The starting design is a nanobody that lays its CDR2, CDR3 and part of its framework against a largely hydrophobic surface of an NAD-dependent epimerase/dehydratase domain-containing protein.

Target: MRILVTGGAGFIGGHLAESFLKDGHDVTVLDNFEPFYAEGIKRHTLDVHREVAEGRAVDYQFVEGDVRDPETVREPVADADVVVHQAAQAGVR

Starting nanobody: QVQLQESGGGLVQAGGSLRLSCAASGSISDADVMGWYRQAPGKQREFVAISFSKKNPLAGSVKGRFTISRDNAKNTVYLQMNSLEPEDTAVYYCNVNVGLEQYWGQGTQVTVSA

Co-folded model of the target and the binder:
């Protein structure tokens, strides 16, 4: 199935996306690379995702954008079988 | 609007078992995501298990010890935790995703003594 992971380059979302790829699912990651100083770490996470997807022969897509922007999310949400929403900042809520 | 009610946490000795429950109010479908995360003191919240469309992904650290299950008729997700270790001590949070709408429980404390 196709799983959309919002915040999928972040700490929690990145591990979830990697796990879904290893389990043979197609994955779309949506992330906006904020905060700016985390961009290098996030790009490395996306590289790990691409390597795992290639090894599992599944489809991996990355969409750069803000989950709050309806134009950014419309197509990825419509194409997904499941949305795992992790774009919110980490916290106790 | 979805409201979550967690139960089942507590204090247990190492090797013991606990079962967490999280009941959701509102309209939840089989394809919506229900699951569990945990946060130990001084650490970041981490993924434990989720359930959607009859799939039950688990974190590697709990695979073989924890089982997630779901009763769609009751909108309830369960986490069966066996062979508990002190490292499992954390606040466990129920999470539900309905599309881009995200809901969190208040958390339930699980404490595993040596």
């Amino acid at each position: 199935m196709r799983i959309l992971v919002t915040g999928g380059a972040g700490f929690i979302g990145g591990h979830l996306a990697e796990s879904f790829l290893k389990d043979g699912h197609d994955v779309t990651v949506l992330d906006n690379f904020e905060p700016f100083y985390a961009e290098g770490i996030k790009r490395h996470t996306l590289d790990v995702h691409r390597e795992v997807a290639e090894g599992r022969a599944v489809d991996y897509q990355f969409v750069e954008g803000d989950v709050r922007d309806p134009e950014t999310v419309r197509e990825p949400v419509a194409d997904a079988d499941v949305v795992v929403h992790q774009a919110a900042q980490a916290g106790v809520r | 609007q979805v409201q979550l009610q967690e139960s089942g946490g507590g204090l247990v000795q190492a090797g013991g078992s606990l079962r967490l429950s999280c009941a959701a109010s509102g309209s939840i479908s089989d394809a919506d995501v229900m699951g569990w995360y945990r946060q130990a003191p001084g650490k970041q919240r981490e993924f434990v298990a989720i359930s959607f469309s009859k799939k039950n992904p688990l974190a590697g650290s709990v695979k073989g010890r924890f089982t997630i299950s779901r009763d769609n008729a009751k909108n309830t997700v369960y986490l069966q935790m066996n062979s508990l270790e002190p490292e499992d001590t954390a606040v466990y949070y129920c999470n539900v995703n309905v599309g881009l709408e995200q809901y969190w429980g208040q958390g339930t404390q699980v404490t595993v003594s040596a």

Residues are numbered sequentially, without an antibody scheme. The binder's framework meets target I12, L16 and Q86, its CDR2 covers the patch around target M1, I3, F20 and V82, and its CDR3 hydrogen-bonds to target H85. All structures and binding effects here are computed, not measured. Mutations are always in the binder, and each mutant is compared with the reference, the best design so far.

What does F52Y do, given that F52 rests against target M1, I3 and V82?

Prediction: Modelled binding is far weaker, with no reliable pose. The added hydroxyl probably finds neither room nor a partner among these nonpolar side chains.

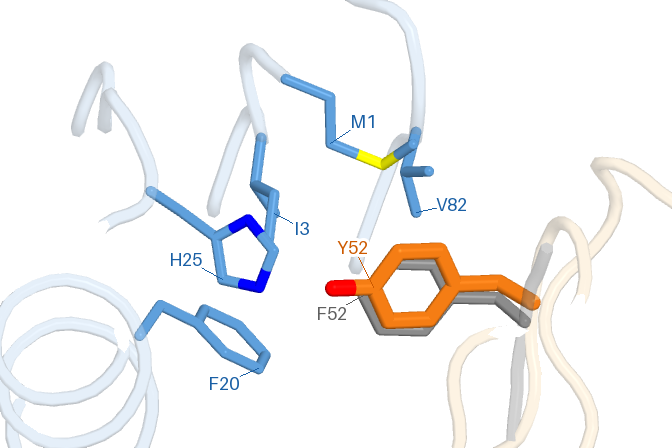
F52Y near target M1, I3 and V82, with the old side chain gray, the new one orange and target residues blue. Each close-up shows one of several predicted models, with close polar atoms joined by dashes; the text follows the consensus of the predictions, so the two can differ.

How does I50F+K55P+P57E+L100F fare? I50 and P57 contact target F20, K55 meets target M1 and H25, and L100 lies against target V67, V73, V77 and H85.

Prediction: Computed affinity falls sharply, and the placement is uncertain. Crowding by the phenylalanines is plausible, but no mutation can be singled out.

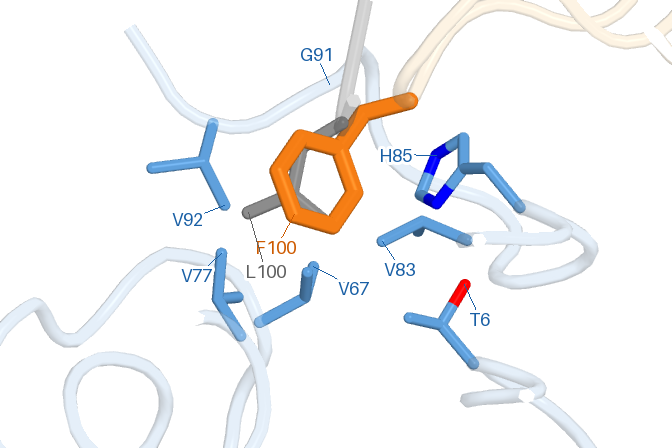
L100F near target V67, V77 and H85.

What follows from V33A+K55R+E101R+Q102E? V33 grazes target V82 to V84, K55 meets target M1 and H25, E101 has no lasting contact, and Q102 hydrogen-bonds to the target H85 backbone.

Prediction: The mutant is far inferior by the score and has no dependable pose. Glutamate cannot donate a hydrogen bond as glutamine does, which may contribute.

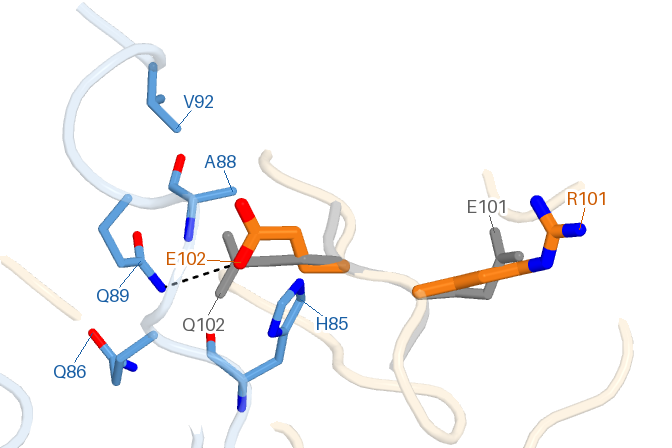
Q102E and E101R near target H85, Q86 and Q89.

How does F52W change things where phenylalanine meets target M1, I3 and V82?

Prediction: Predicted binding is greatly reduced, leaving no credible complex. Tryptophan is probably too bulky here.

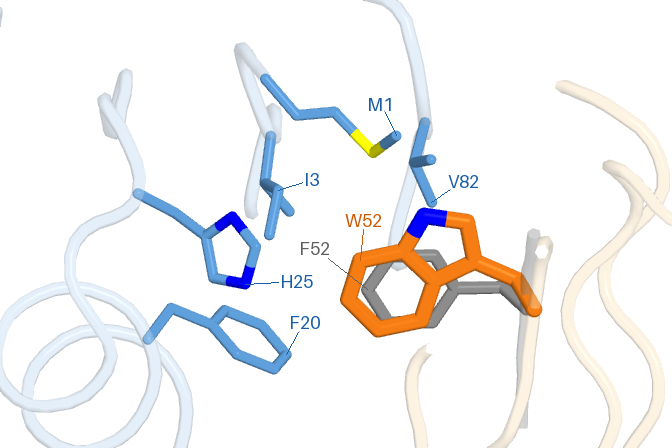
F52W near target M1, I3, F20 and V82.

What about F52M+L100G, which alters both that contact and the leucine beside target V67, V73, V77 and H85?

Prediction: Predicted affinity falls steeply, without a settled pose. Glycine removes a hydrophobic side chain and may loosen CDR3, although methionine could share the blame.

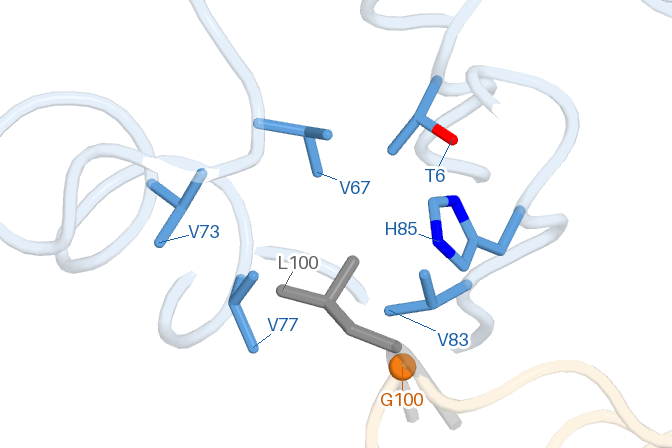
L100G near target V67, V77 and H85, with the mutant overlaid on the reference pose.

N97 hydrogen-bonds to the target H85 backbone. What does N97H do?

Prediction: It is expected to reduce affinity severely, and no trustworthy pose emerges. A rigid ring may not fit where the small amide reaches the backbone.

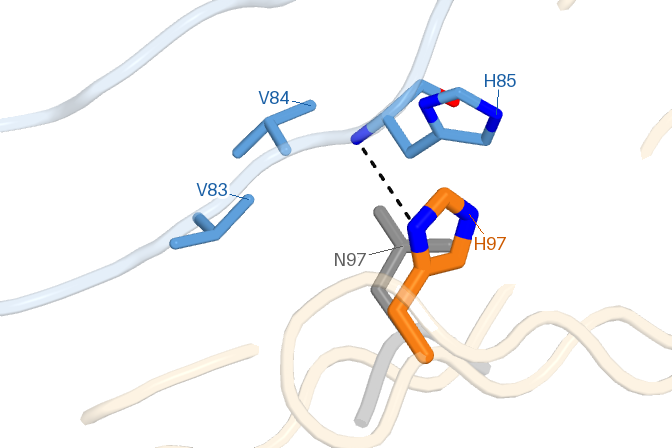
N97H near target V83, V84 and H85.

How does F52L+S53R+L58Y+Q102E compare? F52 contacts target M1, I3 and V82, S53 brushes target M1 and V82, L58 makes no stable contact, and Q102 bonds to target H85.

Prediction: Computed binding is much weaker and the pose unresolved. Q102E again appears in a losing combination, which is suggestive but does not isolate it.

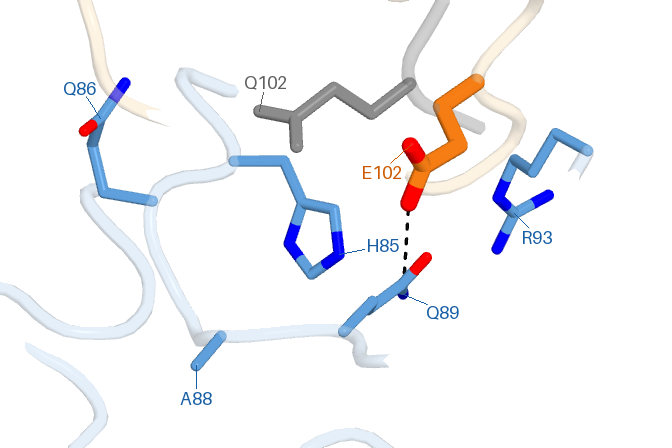
Q102E near target H85, Q86 and Q89.

What happens with V33K+F52Y+P57D+G99D? V33 and G99 lightly touch the target strand around V83, F52 meets target M1, I3 and V82, and P57 meets target F20.

Prediction: This mutant is far inferior by the score, with no convincing placement. F52Y alone did as much, so the new charges cannot be judged.

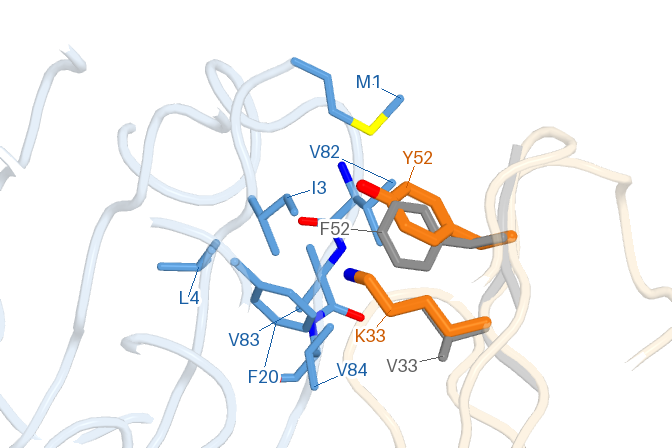
F52Y and V33K near target I3, V82 and V84, with the mutant overlaid on the reference pose.

Where does K55Y+G99T lead? K55 lies against target M1 and H25, while G99 skims target V83 and H85.

Prediction: Predicted binding is improved, and this becomes the reference. Y55 keeps the lysine's contacts and adds a hydrogen bond to target H25, while T99 makes only light contact. Binder V33 settles against target V84, and P57 leaves target F20. Tyrosine may suit this partly polar edge, but the mutations share the credit.

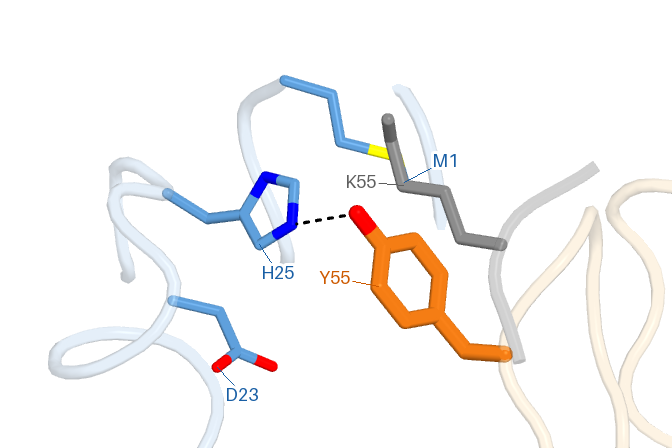
K55Y near target M1, D23 and H25.

F52 now contacts target F20, V82 and V84, and N97 rests on target H85. What does F52V+N97Q do?

Prediction: Predicted affinity falls. Q97 hydrogen-bonds to the target H85 backbone, but V52 loses target F20 and only grazes V82 and V84. Valine may be too short to fill the patch.

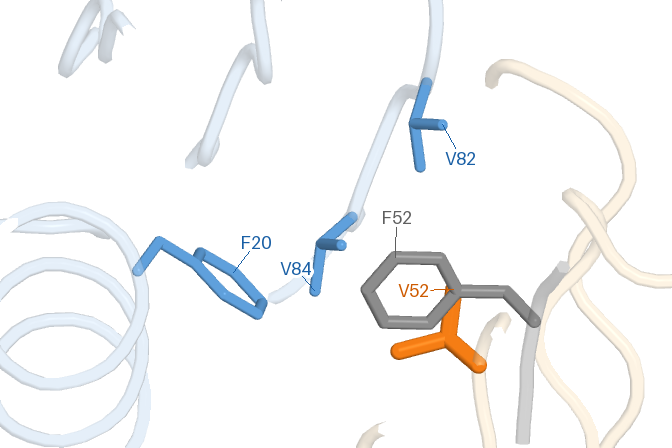
F52V near target F20, V82 and V84.

What is the effect of P57S, where proline now leans on target L16?

Prediction: Predicted binding is essentially unchanged, and the reference stays. S57 brushes target S19 and D23. Binder Y55 trades its target M1 contact and H25 hydrogen bond for an F20 contact and a D23 bond, so gains and losses may cancel.

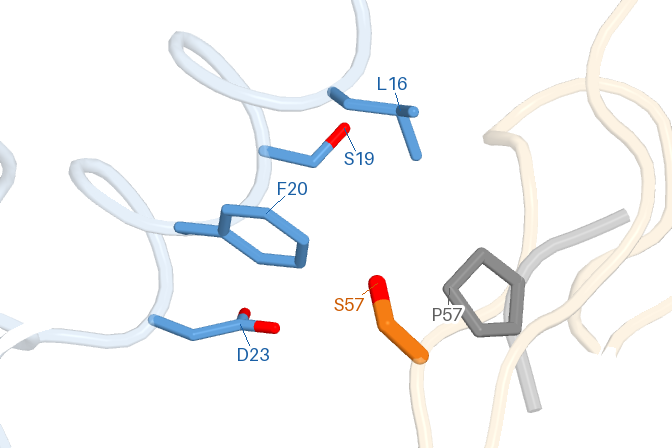
P57S near target L16, S19 and D23.

How does I50V+F52L+P57V+L100V fare? I50 skims target L16 and V84, F52 contacts target F20, V82 and V84, P57 meets target L16, and L100 meets target V67, V73, V77 and H85.

Prediction: Modelled binding is weaker. The pose shifts, V100 retains only faint contact with target V67 and H85, and binder Y37 loses its bond to target Q86. A new salt bridge from binder K54 to target D23 apparently cannot offset the thinner packing.

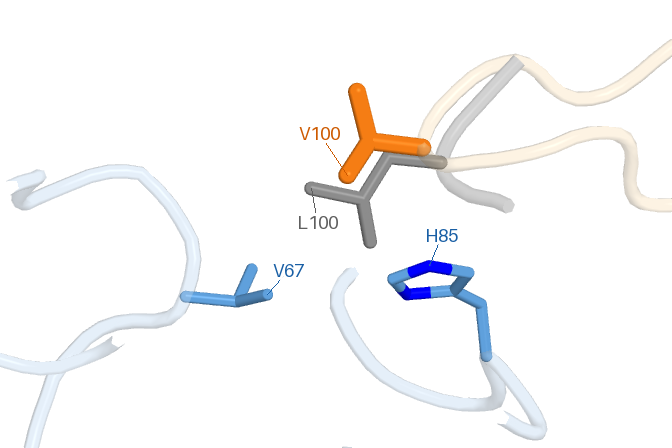
L100V near target V67 and H85, with the reference binder overlaid on the new pose.

Q102 hydrogen-bonds to the target H85 backbone and lies against that residue. What does Q102L do?

Prediction: Computed affinity drops steeply, and no reliable pose remains. Leucine is similar in size but has no polar tip, suggesting that the amide matters.

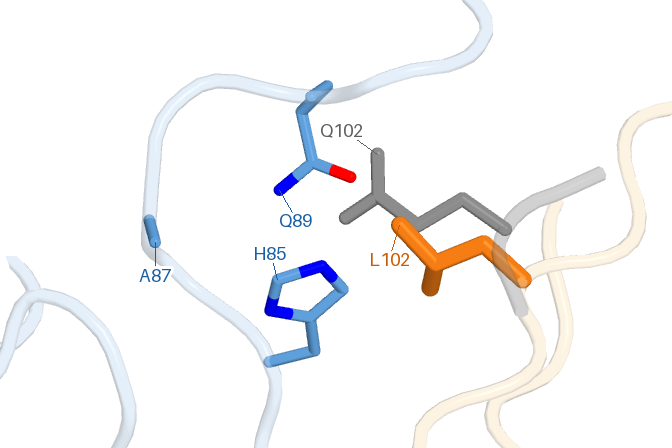
Q102L near target H85, A87 and Q89.

What comes of F52L+S53K+P57S+N95H? F52 contacts target F20, V82 and V84, S53 grazes target V82, P57 meets target L16, and N95 has no regular partner.

Prediction: The mutant is superior by the score and becomes the reference. L52 fits against target I3, F20 and V82, and S57 hydrogen-bonds to target S19. K53 has no steady partner, and H95 grazes target H85 and Q86. The framework gains packing on target F11 and I12, while Y55 loses its bond to target H25. The binder may be better seated overall, but F52L also appeared in losing mutants, and no mutation earns sole credit.

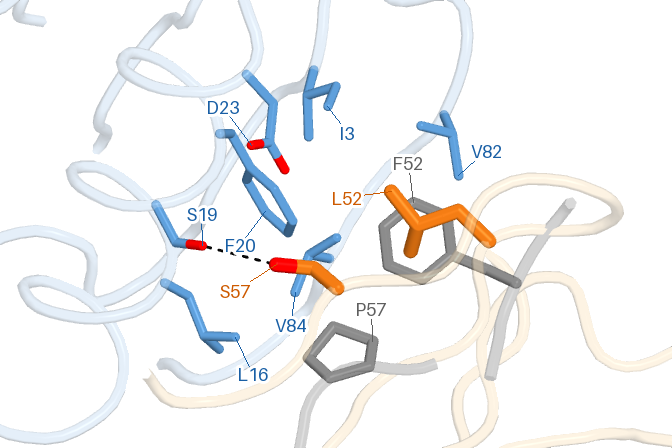
F52L and P57S near target I3, S19, F20 and V82.

L58 only brushes target S19. What does L58Y do alone?

Prediction: It is expected to enhance affinity and is carried forward. Y58 is just as peripheral, so its own contacts do not explain the gain. Binder K53 acquires a hydrogen bond to the target D81 backbone, hinting at an indirect effect on CDR2.

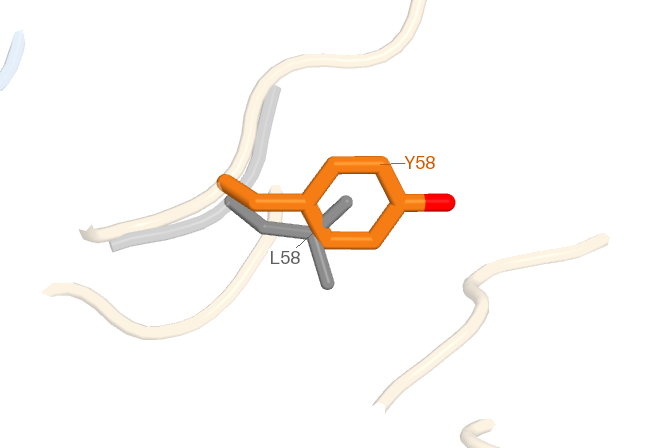
L58Y, with no target residue close enough to be drawn.

V33 sits against target V84. What does V33A do alone?

Prediction: Predicted affinity rises, giving a new reference. A33 only skims target V83 and V84, and K53 loses its new bond, but binder D32 now lies against target V83. The smaller side chain may let CDR1 approach the strand. Its earlier losing combination probably reflected the accompanying mutations.

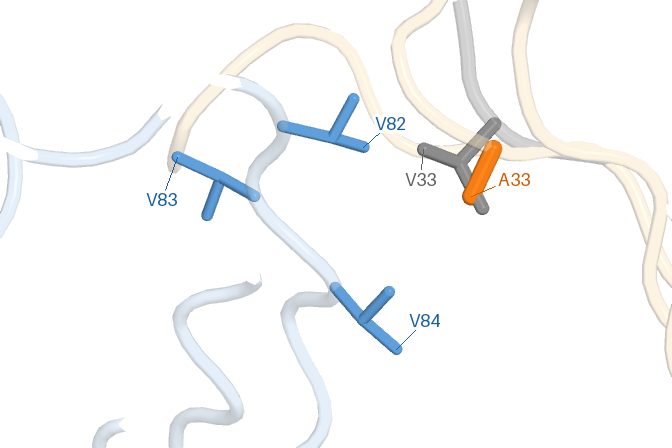
V33A near target V82, V83 and V84.

How does D32S+L52M+L100D+E101R compare? D32 hydrogen-bonds to the target V83 backbone, L52 contacts target M1, I3, F20, V82 and V84, L100 meets target V67, V73 and H85, and E101 grazes target H85.

Prediction: Predicted binding is drastically reduced, with no dependable pose. Placing aspartate among valines is a likely cost, though the other mutations may contribute.

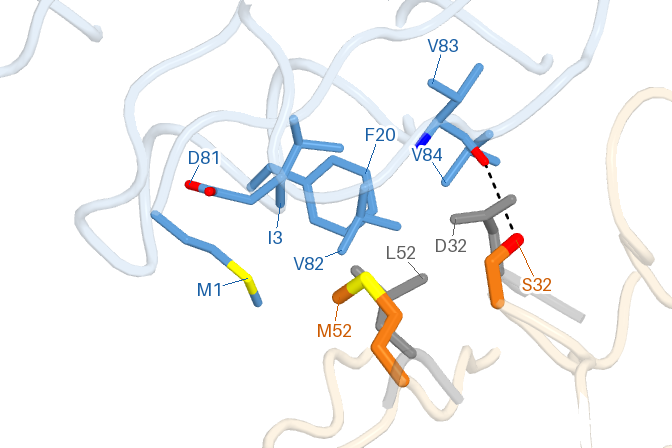
L52M and D32S near target F20, V82 and V83.

What does L52R do amid target M1, I3, F20, V82 and V84?

Prediction: Modelled binding is far weaker and the placement uncertain. This hydrophobic patch probably offers nothing to compensate a buried charge.

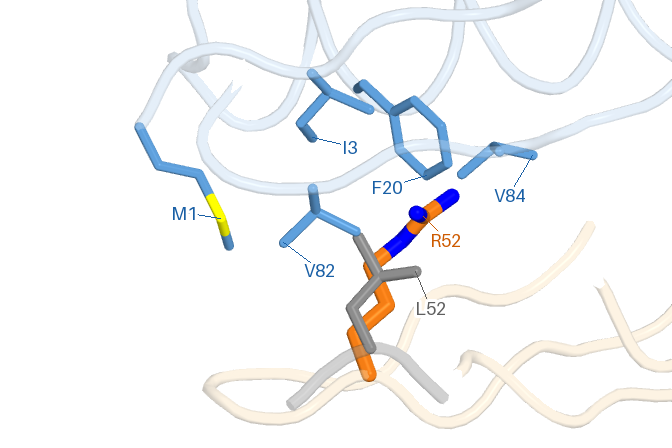
L52R near target I3, F20 and V82, with the mutant overlaid on the reference pose.

The best design carries V33A+F52L+S53K+K55Y+P57S+L58Y+N95H+G99T. It is far superior to the start by the score, and its interface is predicted with confidence.

Final nanobody: QVQLQESGGGLVQAGGSLRLSCAASGSISDADAMGWYRQAPGKQREFVAISLKKYNSYAGSVKGRFTISRDNAKNTVYLQMNSLEPEDTAVYYCHVNVTLEQYWGQGTQVTVSA

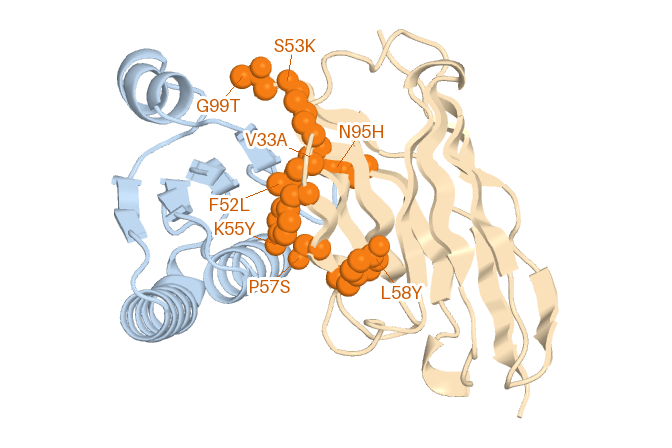
The final complex, with the target pale blue, the binder pale orange and mutated side chains as orange spheres.

The predictions favor a binder that covers the target's hydrophobic patches and hydrogen-bonds to its backbone from V83 to A87. Binder position 52 wants leucine or phenylalanine against the target patch around F20 and V82, supported by I50; avoid tyrosine, tryptophan and arginine at 52. Keep L100 beside target V67 and V73, since every replacement lost, though always alongside other mutations. Keep the amides N97 and Q102, which join D32 in bonding to the target backbone; histidine at 97 and leucine at 102 are strongly disfavored.

Binder position 33 favors a small side chain, and 58 favors tyrosine. At the polar rim, Y55 and S57 bond to target D23 and S19, although neither was shown to help alone. The framework residues Y37, Q44, R45 and F47, never mutated, complete the predicted interface against target F11, I12, L16 and Q86.